Fitting an antibody to a response regulator from Geovibrio

The surface this antibody covers is mostly a helix near the target's C-terminus, where small and hydrophobic side chains sit alongside a threonine, a tyrosine and a lysine. The site spreads onto the tail after that helix, the edges of neighbouring helices and the N-terminal loop. The target is a response regulator transcription factor from Geovibrio, possibly just one domain of it, and the binder is an antibody Fv.

Target sequence: MSCHNGNLTLRECEVLKLIAAGKTSREIAEELFISKNTVDTHRNKMLQKLNLSNSASLVTYACKSGLL

Starting design: VH: EVQLVESGGGLVQPGGSLRLSCSASGFTVSDHLMHWVRQVPGKGLVWISFTAPKVDETAYADSVRGRFIISRDNAKNTLYLEMNNLRGEDTAVYYCARQVRNDVDWGQGTLVTVSS VL: DIQLTQSPDSLAVSLGERATINCKSSQSLLDSVFQKNSLNWYQQRPGQPPRLLIHWASTRASGVPDRFSGSGFGTDFTLTITSLQAEDVAIYYCQQTSLYTDTFGQGTKLEIK

In silico complex, binder last:
Amino acid sequence: MSCHNGNLTLRECEVLKLIAAGKTSREIAEELFISKNTVDTHRNKMLQKLNLSNSASLVTYACKSGLL
Amino acid sequence: EVQLVESGGGLVQPGGSLRLSCSASGFTVSDHLMHWVRQVPGKGLVWISFTAPKVDETAYADSVRGRFIISRDNAKNTLYLEMNNLRGEDTAVYYCARQVRNDVDWGQGTLVTVSS
Amino acid sequence: DIQLTQSPDSLAVSLGERATINCKSSQSLLDSVFQKNSLNWYQQRPGQPPRLLIHWASTRASGVPDRFSGSGFGTDFTLTITSLQAEDVAIYYCQQTSLYTDTFGQGTKLEIK
Repeated sequence: MSCHNGNLTLRECEVLKLIAAGKTSREIAEELFISKNTVDTHRNKMLQKLNLSNSASLVTYACKSGLL
Repeated sequence: EVQLVESGGGLVQPGGSLRLSCSASGFTVSDHLMHWVRQVPGKGLVWISFTAPKVDETAYADSVRGRFIISRDNAKNTLYLEMNNLRGEDTAVYYCARQVRNDVDWGQGTLVTVSS
Repeated sequence: DIQLTQSPDSLAVSLGERATINCKSSQSLLDSVFQKNSLNWYQQRPGQPPRLLIHWASTRASGVPDRFSGSGFGTDFTLTITSLQAEDVAIYYCQQTSLYTDTFGQGTKLEIK
């Protein structure tokens, strides 16, 4: 998976792609068969790993860096 | 097939305004990171602005900040560049571009000439 | 904004030989998350839109021949073209990308001697 770079897990990359597609945490949870809280945990871990503050900047960074 | 078609270029006097359009087909503009880049014929590329997918995050080069506005119209699947207070140094061919991962799709460009 | 300076501004190289183009950044381009440098190389042949050759300083884009390679770290980067072909006549640009800015170098014109 081209998104996976050693800092993001495979699951984090799955969540990231769905965030960039405009899906809500509930929609992501349904698609991945996990809880909404688990989705939010993955989102927060990505923000921490990338030193970012919100989902908008997460999407921008992902696109600019070639993850998406 | 992905296509980007710029339009709206032309001759304009210094201090004037112009709005460029980039009509997209084969993809949805709001789903992608979109750029404006310009090039004086025979000279180098100069990045102007981008807008992020789905969110209203935008960025501008220092040379155009406060004068140029990037925007999109999702109903028309079109990217815009509003250019105000134009200067001679803004004379160039303007390209819109779509970035997907590390691939970039370019339009054919539209010429803007700022001259008395 | 981050400044990128390429050298030389132009060069002429014989067919089959090696061309080397340098790019120097006013700031480190190391992305601490990826542990790679956010520096791209583009080729623009006459009358054509730019084509991505190299991303992340050293990774070739899809469909780019092995004779193109990139290297460098921090502020100093190099594009190397081996076994130069006539079709390689173009202007070459380095580009940095960051969260909220992009910058191109001024370009290097490559000609066949």

Binder residues are marked HC for heavy chain or LC for light chain, and are numbered sequentially along each chain, without an antibody numbering scheme. Every structure and every gain or loss in binding here is a computed prediction, unconfirmed by measurement.

At the start, HC Leu33, Phe50 and Pro53 lie against the target's helix, while LC Asp102 forms a salt bridge with target Lys64. Each variant is made from the working design, the best so far, and compared with it.

The first variant combines HC K54M and HC R101F, and comes out level in the prediction. Methionine, like the lysine before it, only grazes target Ala20. HC Phe101 trades the arginine's contact with target Gly66 for one with Leu67, keeping both the packing and the backbone hydrogen bond with Leu68. A bond between backbones can survive a very different side chain. The working design stays as it is.

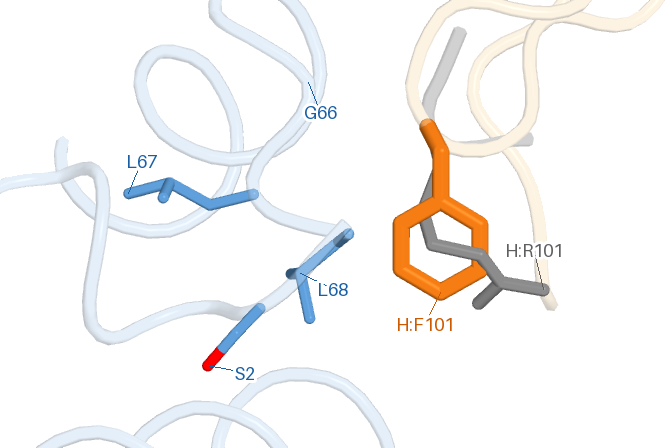
HC R101F beside target Gly66, Leu67 and Leu68, with the old side chain gray, the new one orange and target residues blue. In every panel, a dashed line is a polar contact in that particular model; the description keeps to bonds found in a majority of the models.

LC Y100D with LC D102H comes out far behind in the prediction. LC Tyr100 only brushes target Ser57 and Thr60, but LC Asp102 supplies the negative charge that meets Lys64, and histidine cannot offer that. The lost salt bridge is a plausible cause, though the variant has no reliable modelled pose to inspect.

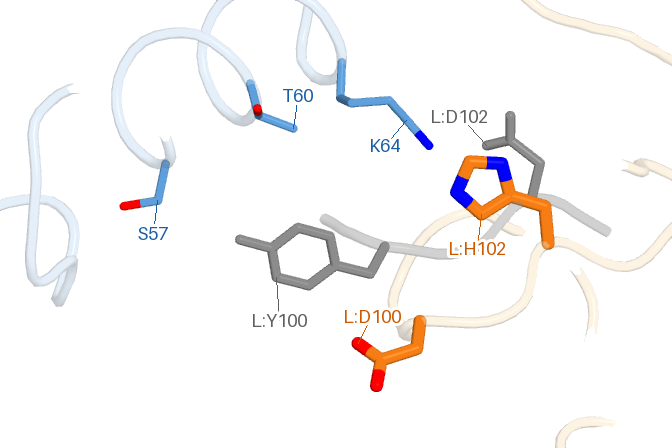
LC Y100D and D102H laid onto the earlier pose, near target Ser57, Thr60 and Lys64.

Pairing HC N102H with LC W56S puts the variant ahead in the prediction. In CDR-H3, the asparagine hardly reaches the target, whereas histidine rests against Gly66, whose lack of a side chain leaves room for a flat ring. In CDR-L2, serine gives up the tryptophan's packing and hydrogen bond with target Ser65, so those contacts appear dispensable. Neither mutation can be credited alone, and both enter the working design.

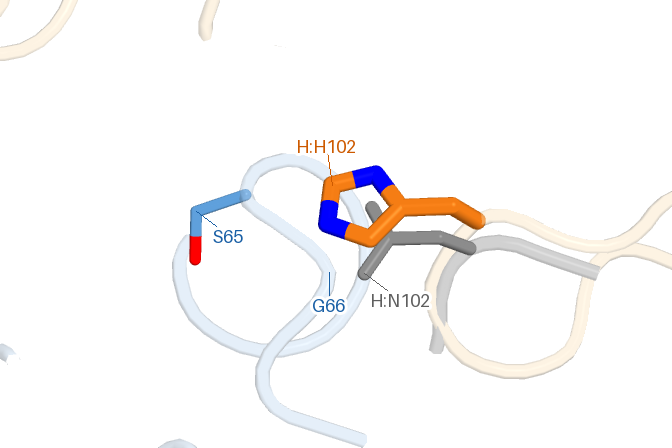
HC N102H next to target Ser65 and Gly66.

With HC V100I and HC R101N, predicted binding falls behind. Isoleucine gets no more hold on target Leu68 than valine does. HC Asn101 keeps the backbone bond and packing with Leu68 but loses Gly66, while HC Lys54 picks up target Gly22. Since phenylalanine was tolerated at HC 101, the tail may prefer a large side chain there, whatever its charge.

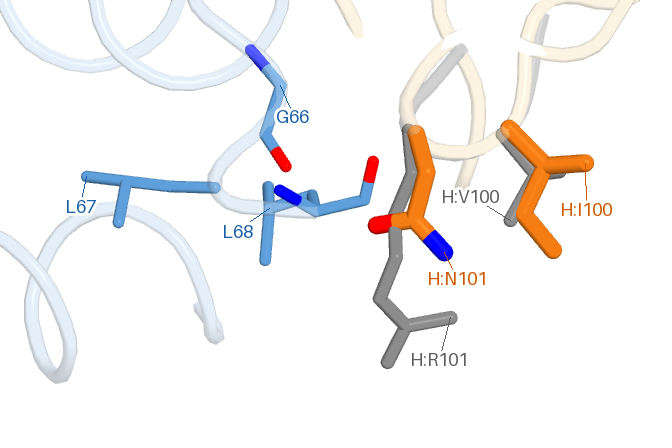
HC R101N and V100I near target Gly66, Leu67 and Leu68, with the old binder laid onto the new pose.

LC F34L plus LC Y100S makes no real difference in the prediction. Leucine still packs against target Tyr61 and exchanges Gly6 for Leu67. Serine drops the hydrogen bond to target Ser57 and the packing on Thr60 that LC Tyr100 makes in the current model, and LC Leu99 also leaves Thr60. Neither aromatic ring seems essential, but the pair is not kept.

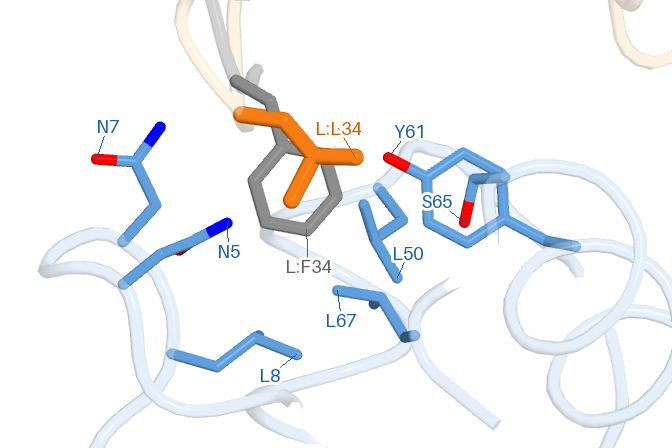
LC F34L among target residues including Tyr61 and Leu67.

Next come HC F50Y and HC K54D, which land far behind in the prediction, with no dependable pose. In the working design, HC Phe50 lies against target Thr60 and Lys64, and HC Lys54 against Ala21. A hydroxyl added to a closely packed ring needs both room and a polar partner, and aspartate is a poor match for alanine. Either could be the trouble.

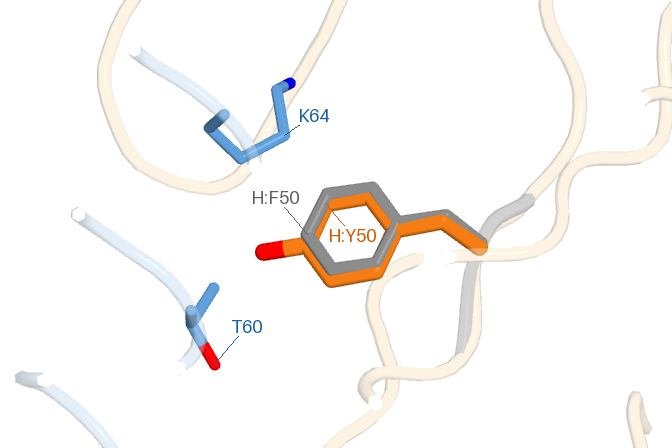
HC F50Y laid onto the earlier pose, beside target Thr60 and Lys64.

HC F50W together with LC D102Y comes out behind in the prediction. Tryptophan keeps the packing on target Thr60 and Lys64, and tyrosine replaces the Lys64 salt bridge with simple packing. Nearby contacts shuffle: HC Pro53 loses target Val59, HC Glu57 shifts its packing from Ala56 to Thr60, and a backbone bond to Lys64 passes from LC Ser98 to LC Leu99. Extra bulk apparently does not make up for the missing charge.

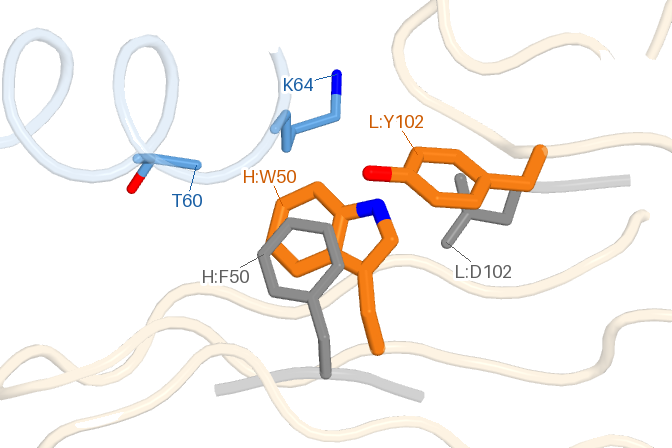
HC F50W and LC D102Y around target Thr60 and Lys64.

The prediction puts LC T97F with LC Y100D behind the working design. Phenylalanine reaches target Lys64 and Ser65, where threonine only skims Lys64. Aspartate loses the tyrosine's contacts with Ser57 and Thr60, and HC Arg101 stops packing on target Leu68. The earlier serine at LC 100 shed the same contacts without an overall penalty, so the new charge or the ring at LC 97 may be what costs here.

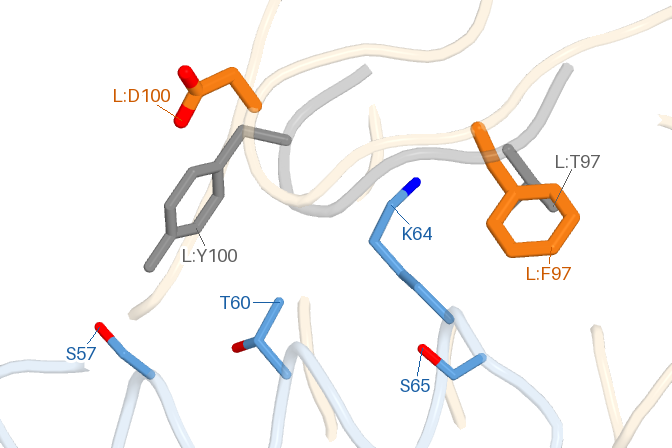
LC T97F and Y100D with target Ser57, Thr60, Lys64 and Ser65.

A variant carrying HC F50N and HC H102T ends up behind in the prediction. Asparagine scarcely meets target Thr60, and threonine lets go of Gly66. Further away, HC Val55 leaves target Ala56, and the heavy chain's hydrogen bonds to the backbones of Cys63 and Leu68 disappear, although new contacts form with Gly22 and Lys64. The two rings may help seat the whole heavy chain.

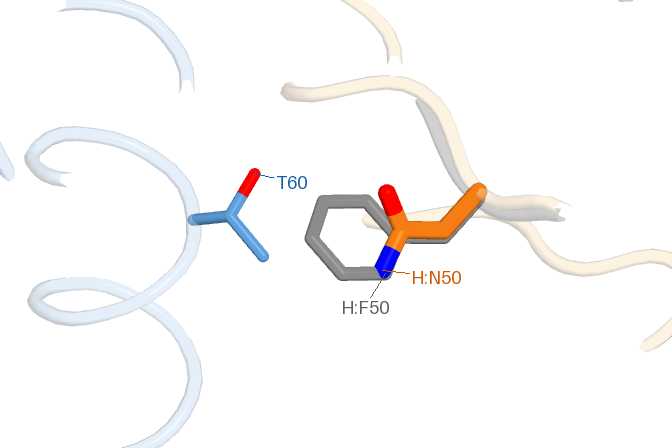
HC F50N near target Thr60, with the old binder laid onto the new pose.

HC P53F and LC T97Y leave the variant far behind in the prediction. HC Pro53 fits against target Val59 and Cys63, and proline also restricts the shape of its loop. Phenylalanine removes that restraint and adds bulk, while tyrosine brings a large ring close to target Lys64. Crowding is a reasonable guess, but no trustworthy pose emerges to check it.

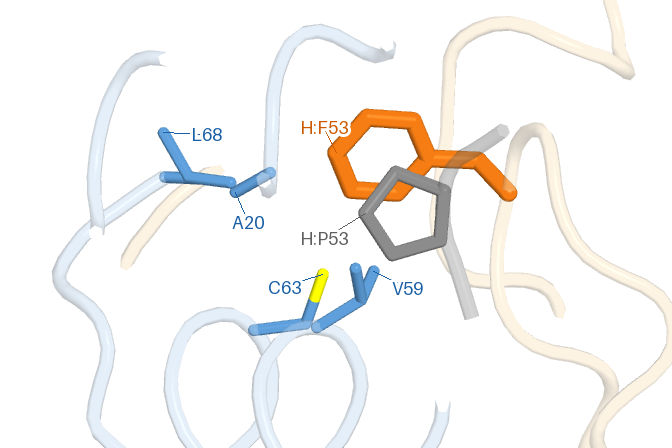
HC P53F beside target Ala20, Val59, Cys63 and Leu68.

LC F34Y with LC T97I comes out ahead in the prediction. Tyrosine keeps the phenylalanine's contacts with target Gly6 and Tyr61 and adds Leu8 and Leu67. Isoleucine packs against target Lys64, whose long hydrocarbon stem makes a good partner for a nonpolar side chain. It may fit there more easily than the rings tried earlier, though the gain belongs to the pair. Both are carried forward.

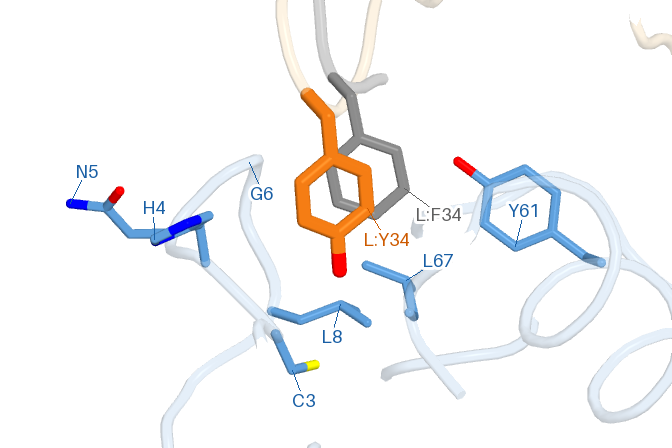
LC F34Y among target residues including Gly6, Leu8, Tyr61 and Leu67.

Combining HC F50L and HC K54R sends the variant far behind in the prediction. Leucine holds target Lys64 but loses Thr60, as does LC Tyr100. Arginine stays against target Ala21 and adds a hydrogen bond to the Ala20 backbone, and HC Glu57 and Arg101 gain bonds of their own. Those additions do not rescue it, which suggests that the packing over Thr60 matters more.

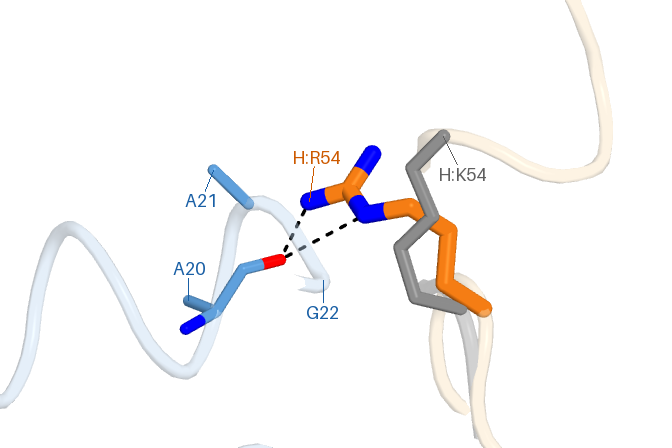
HC K54R near target Ala20, Ala21 and Gly22.

HC S30R plus HC K54G moves ahead in the prediction. Neither serine nor arginine at HC 30 makes a lasting contact with the target. Glycine gives up the lysine's packing on target Ala21 and forms a backbone-to-backbone hydrogen bond with Ala20, while HC Ala52 gains Thr60 and LC Tyr34 gains Leu50. Glycine's small size and flexibility probably let CDR-H2 settle closer, although an indirect effect of the arginine remains possible. The working design takes both.

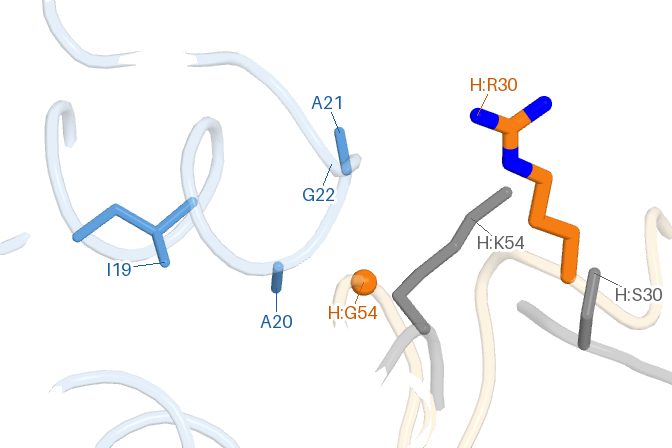
HC K54G and S30R, with target Ile19, Ala20, Ala21 and Gly22.

With HC V55Y and LC Y34L, the variant comes out ahead in the prediction. Valine touches only target Ala56, while tyrosine spreads across Ser55, Ala56 and Val59, a stretch of small side chains that a broad ring can cover. LC Leu34 keeps target Tyr61 but surrenders Asn7, Leu50 and Leu67. The new heavy-chain packing is the likelier source of the gain, and the wider reach of LC Tyr34 seems optional. Both mutations join the working design.

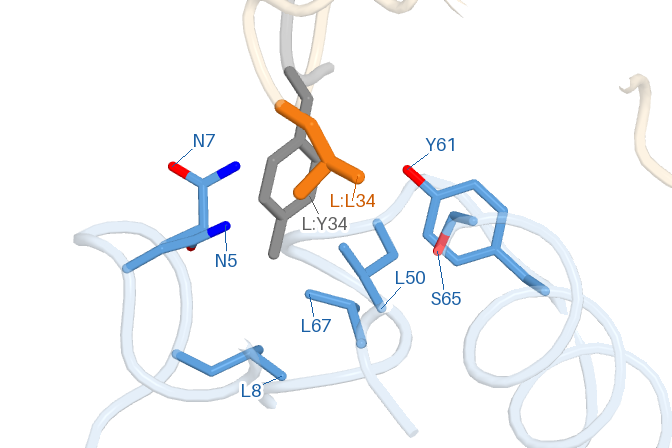
LC Y34L with target residues including Asn7, Leu50, Tyr61 and Leu67.

HC E57F and HC V100Y together drop behind in the prediction. Phenylalanine packs on target Thr60 but loses the glutamate's hydrogen bond to it and its contact with Ala56. Tyrosine reaches target Leu68, as HC Arg101 slips off Gly66 and HC Gln99 gains a bond to the Lys64 backbone. The hydroxyl of Thr60 may be better served by a polar partner than by more covering.

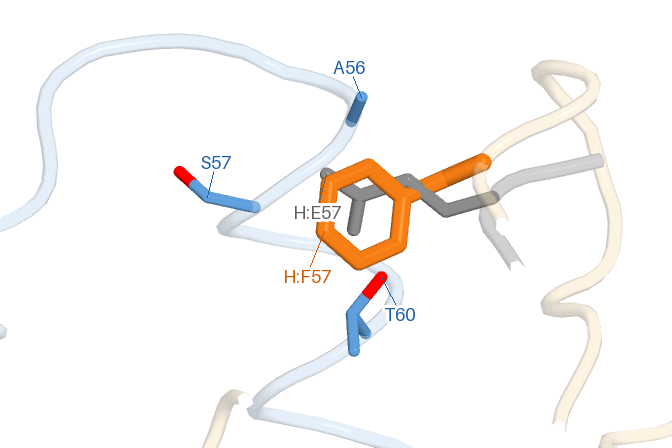
HC E57F beside target Ala56, Ser57 and Thr60.

The pairing of LC L99I and LC D102F comes out far behind in the prediction. LC Leu99 packs on target Thr60 and Tyr61, and its backbone hydrogen-bonds to Lys64. Isoleucine, which branches nearer the backbone, manages only glancing contacts. Phenylalanine lies against Lys64 but cannot pair with its charge, so CDR-L3 appears to lose its shape fit and its salt bridge at once.

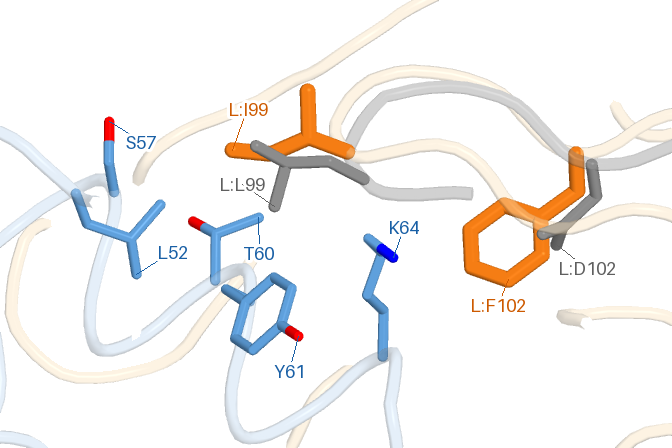
LC L99I and D102F near target Thr60, Tyr61 and Lys64.

For HC P53S with LC K36A, the prediction places the variant behind. Serine barely reaches target Val59 and Cys63, and the neighbouring HC Gly54 loses its backbone bond to Ala20. Alanine in CDR-L1 removes only a faint contact with target Asn5. This points to the proline, which may both fill the hydrophobic patch and hold the glycine in position.

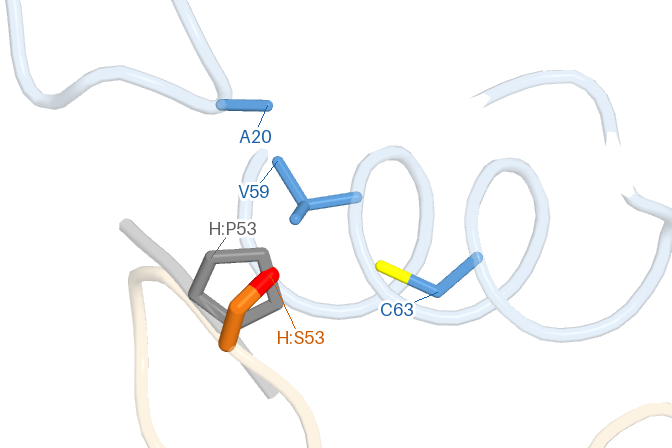
HC P53S beside target Ala20, Val59 and Cys63.

LC L99Y with LC D102Y falls far behind in the prediction and yields no convincing pose. The mutations replace the leucine on target Thr60 and Tyr61 and the aspartate paired with Lys64. Two large rings may crowd this part of the helix, and neither supplies a negative charge.

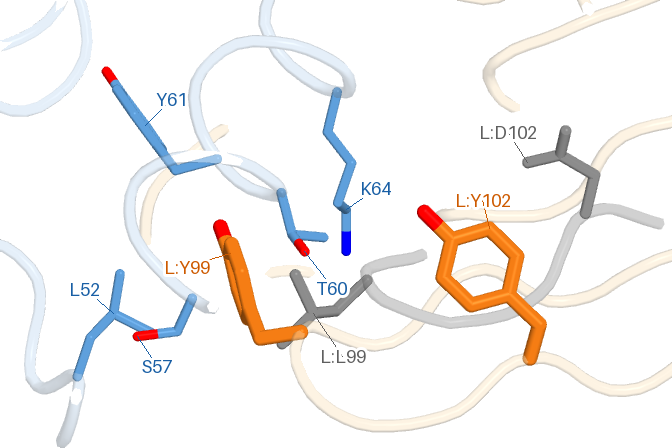
LC L99Y and D102Y near target Thr60, Tyr61 and Lys64.

The best design overall is therefore the one that took on HC V55Y and LC Y34L. Relative to the start, it carries HC S30R, K54G, V55Y and N102H, and LC F34L, W56S and T97I. It comes out far ahead of the starting design in the prediction, with a confidently modelled interface.

Final design: VH: EVQLVESGGGLVQPGGSLRLSCSASGFTVRDHLMHWVRQVPGKGLVWISFTAPGYDETAYADSVRGRFIISRDNAKNTLYLEMNNLRGEDTAVYYCARQVRHDVDWGQGTLVTVSS VL: DIQLTQSPDSLAVSLGERATINCKSSQSLLDSVLQKNSLNWYQQRPGQPPRLLIHSASTRASGVPDRFSGSGFGTDFTLTITSLQAEDVAIYYCQQISLYTDTFGQGTKLEIK

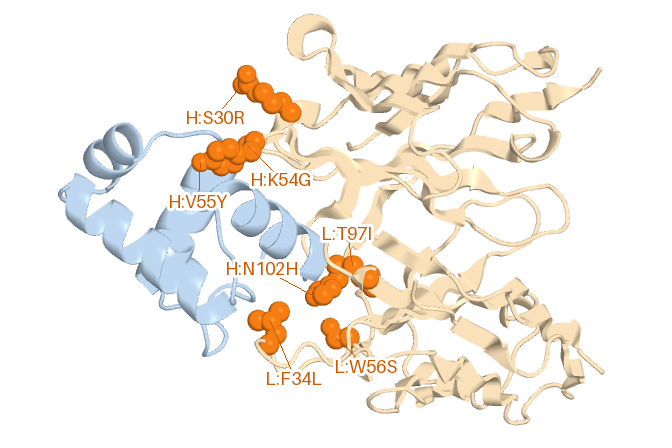
The whole final complex, with the target pale blue, the binder pale orange and side chains that differ from the start as orange spheres.

The predictions favor a binder built around the target's Thr60, Tyr61 and Lys64. Lys64 is best met by aspartate at LC 102, backbone hydrogen bonds from CDR-L3, and nonpolar packing from HC Leu33, HC Phe50 and LC Ile97. Thr60 suits phenylalanine at HC 50, leucine at LC 99 and a hydrogen bond from HC Glu57. Tyr61 takes a hydrogen bond from LC Asp31 and accepts either leucine or an aromatic ring at LC 34.

Around that centre, the predictions favor proline at HC 53 against target Val59 and Cys63, glycine at HC 54 beside Ala20, and tyrosine at HC 55 across Ser55, Ala56 and Val59. The target's tail suits histidine at HC 102 on Gly66 and a large residue at HC 101 whose backbone bonds to Leu68. Because mutations came in pairs, each single preference is an inference. Still, every variant that replaces HC Phe50, HC Pro53, LC Leu99 or LC Asp102 falls behind in the prediction, as does each with a ring at LC 97 or aspartate at LC 100, so these are the changes to avoid.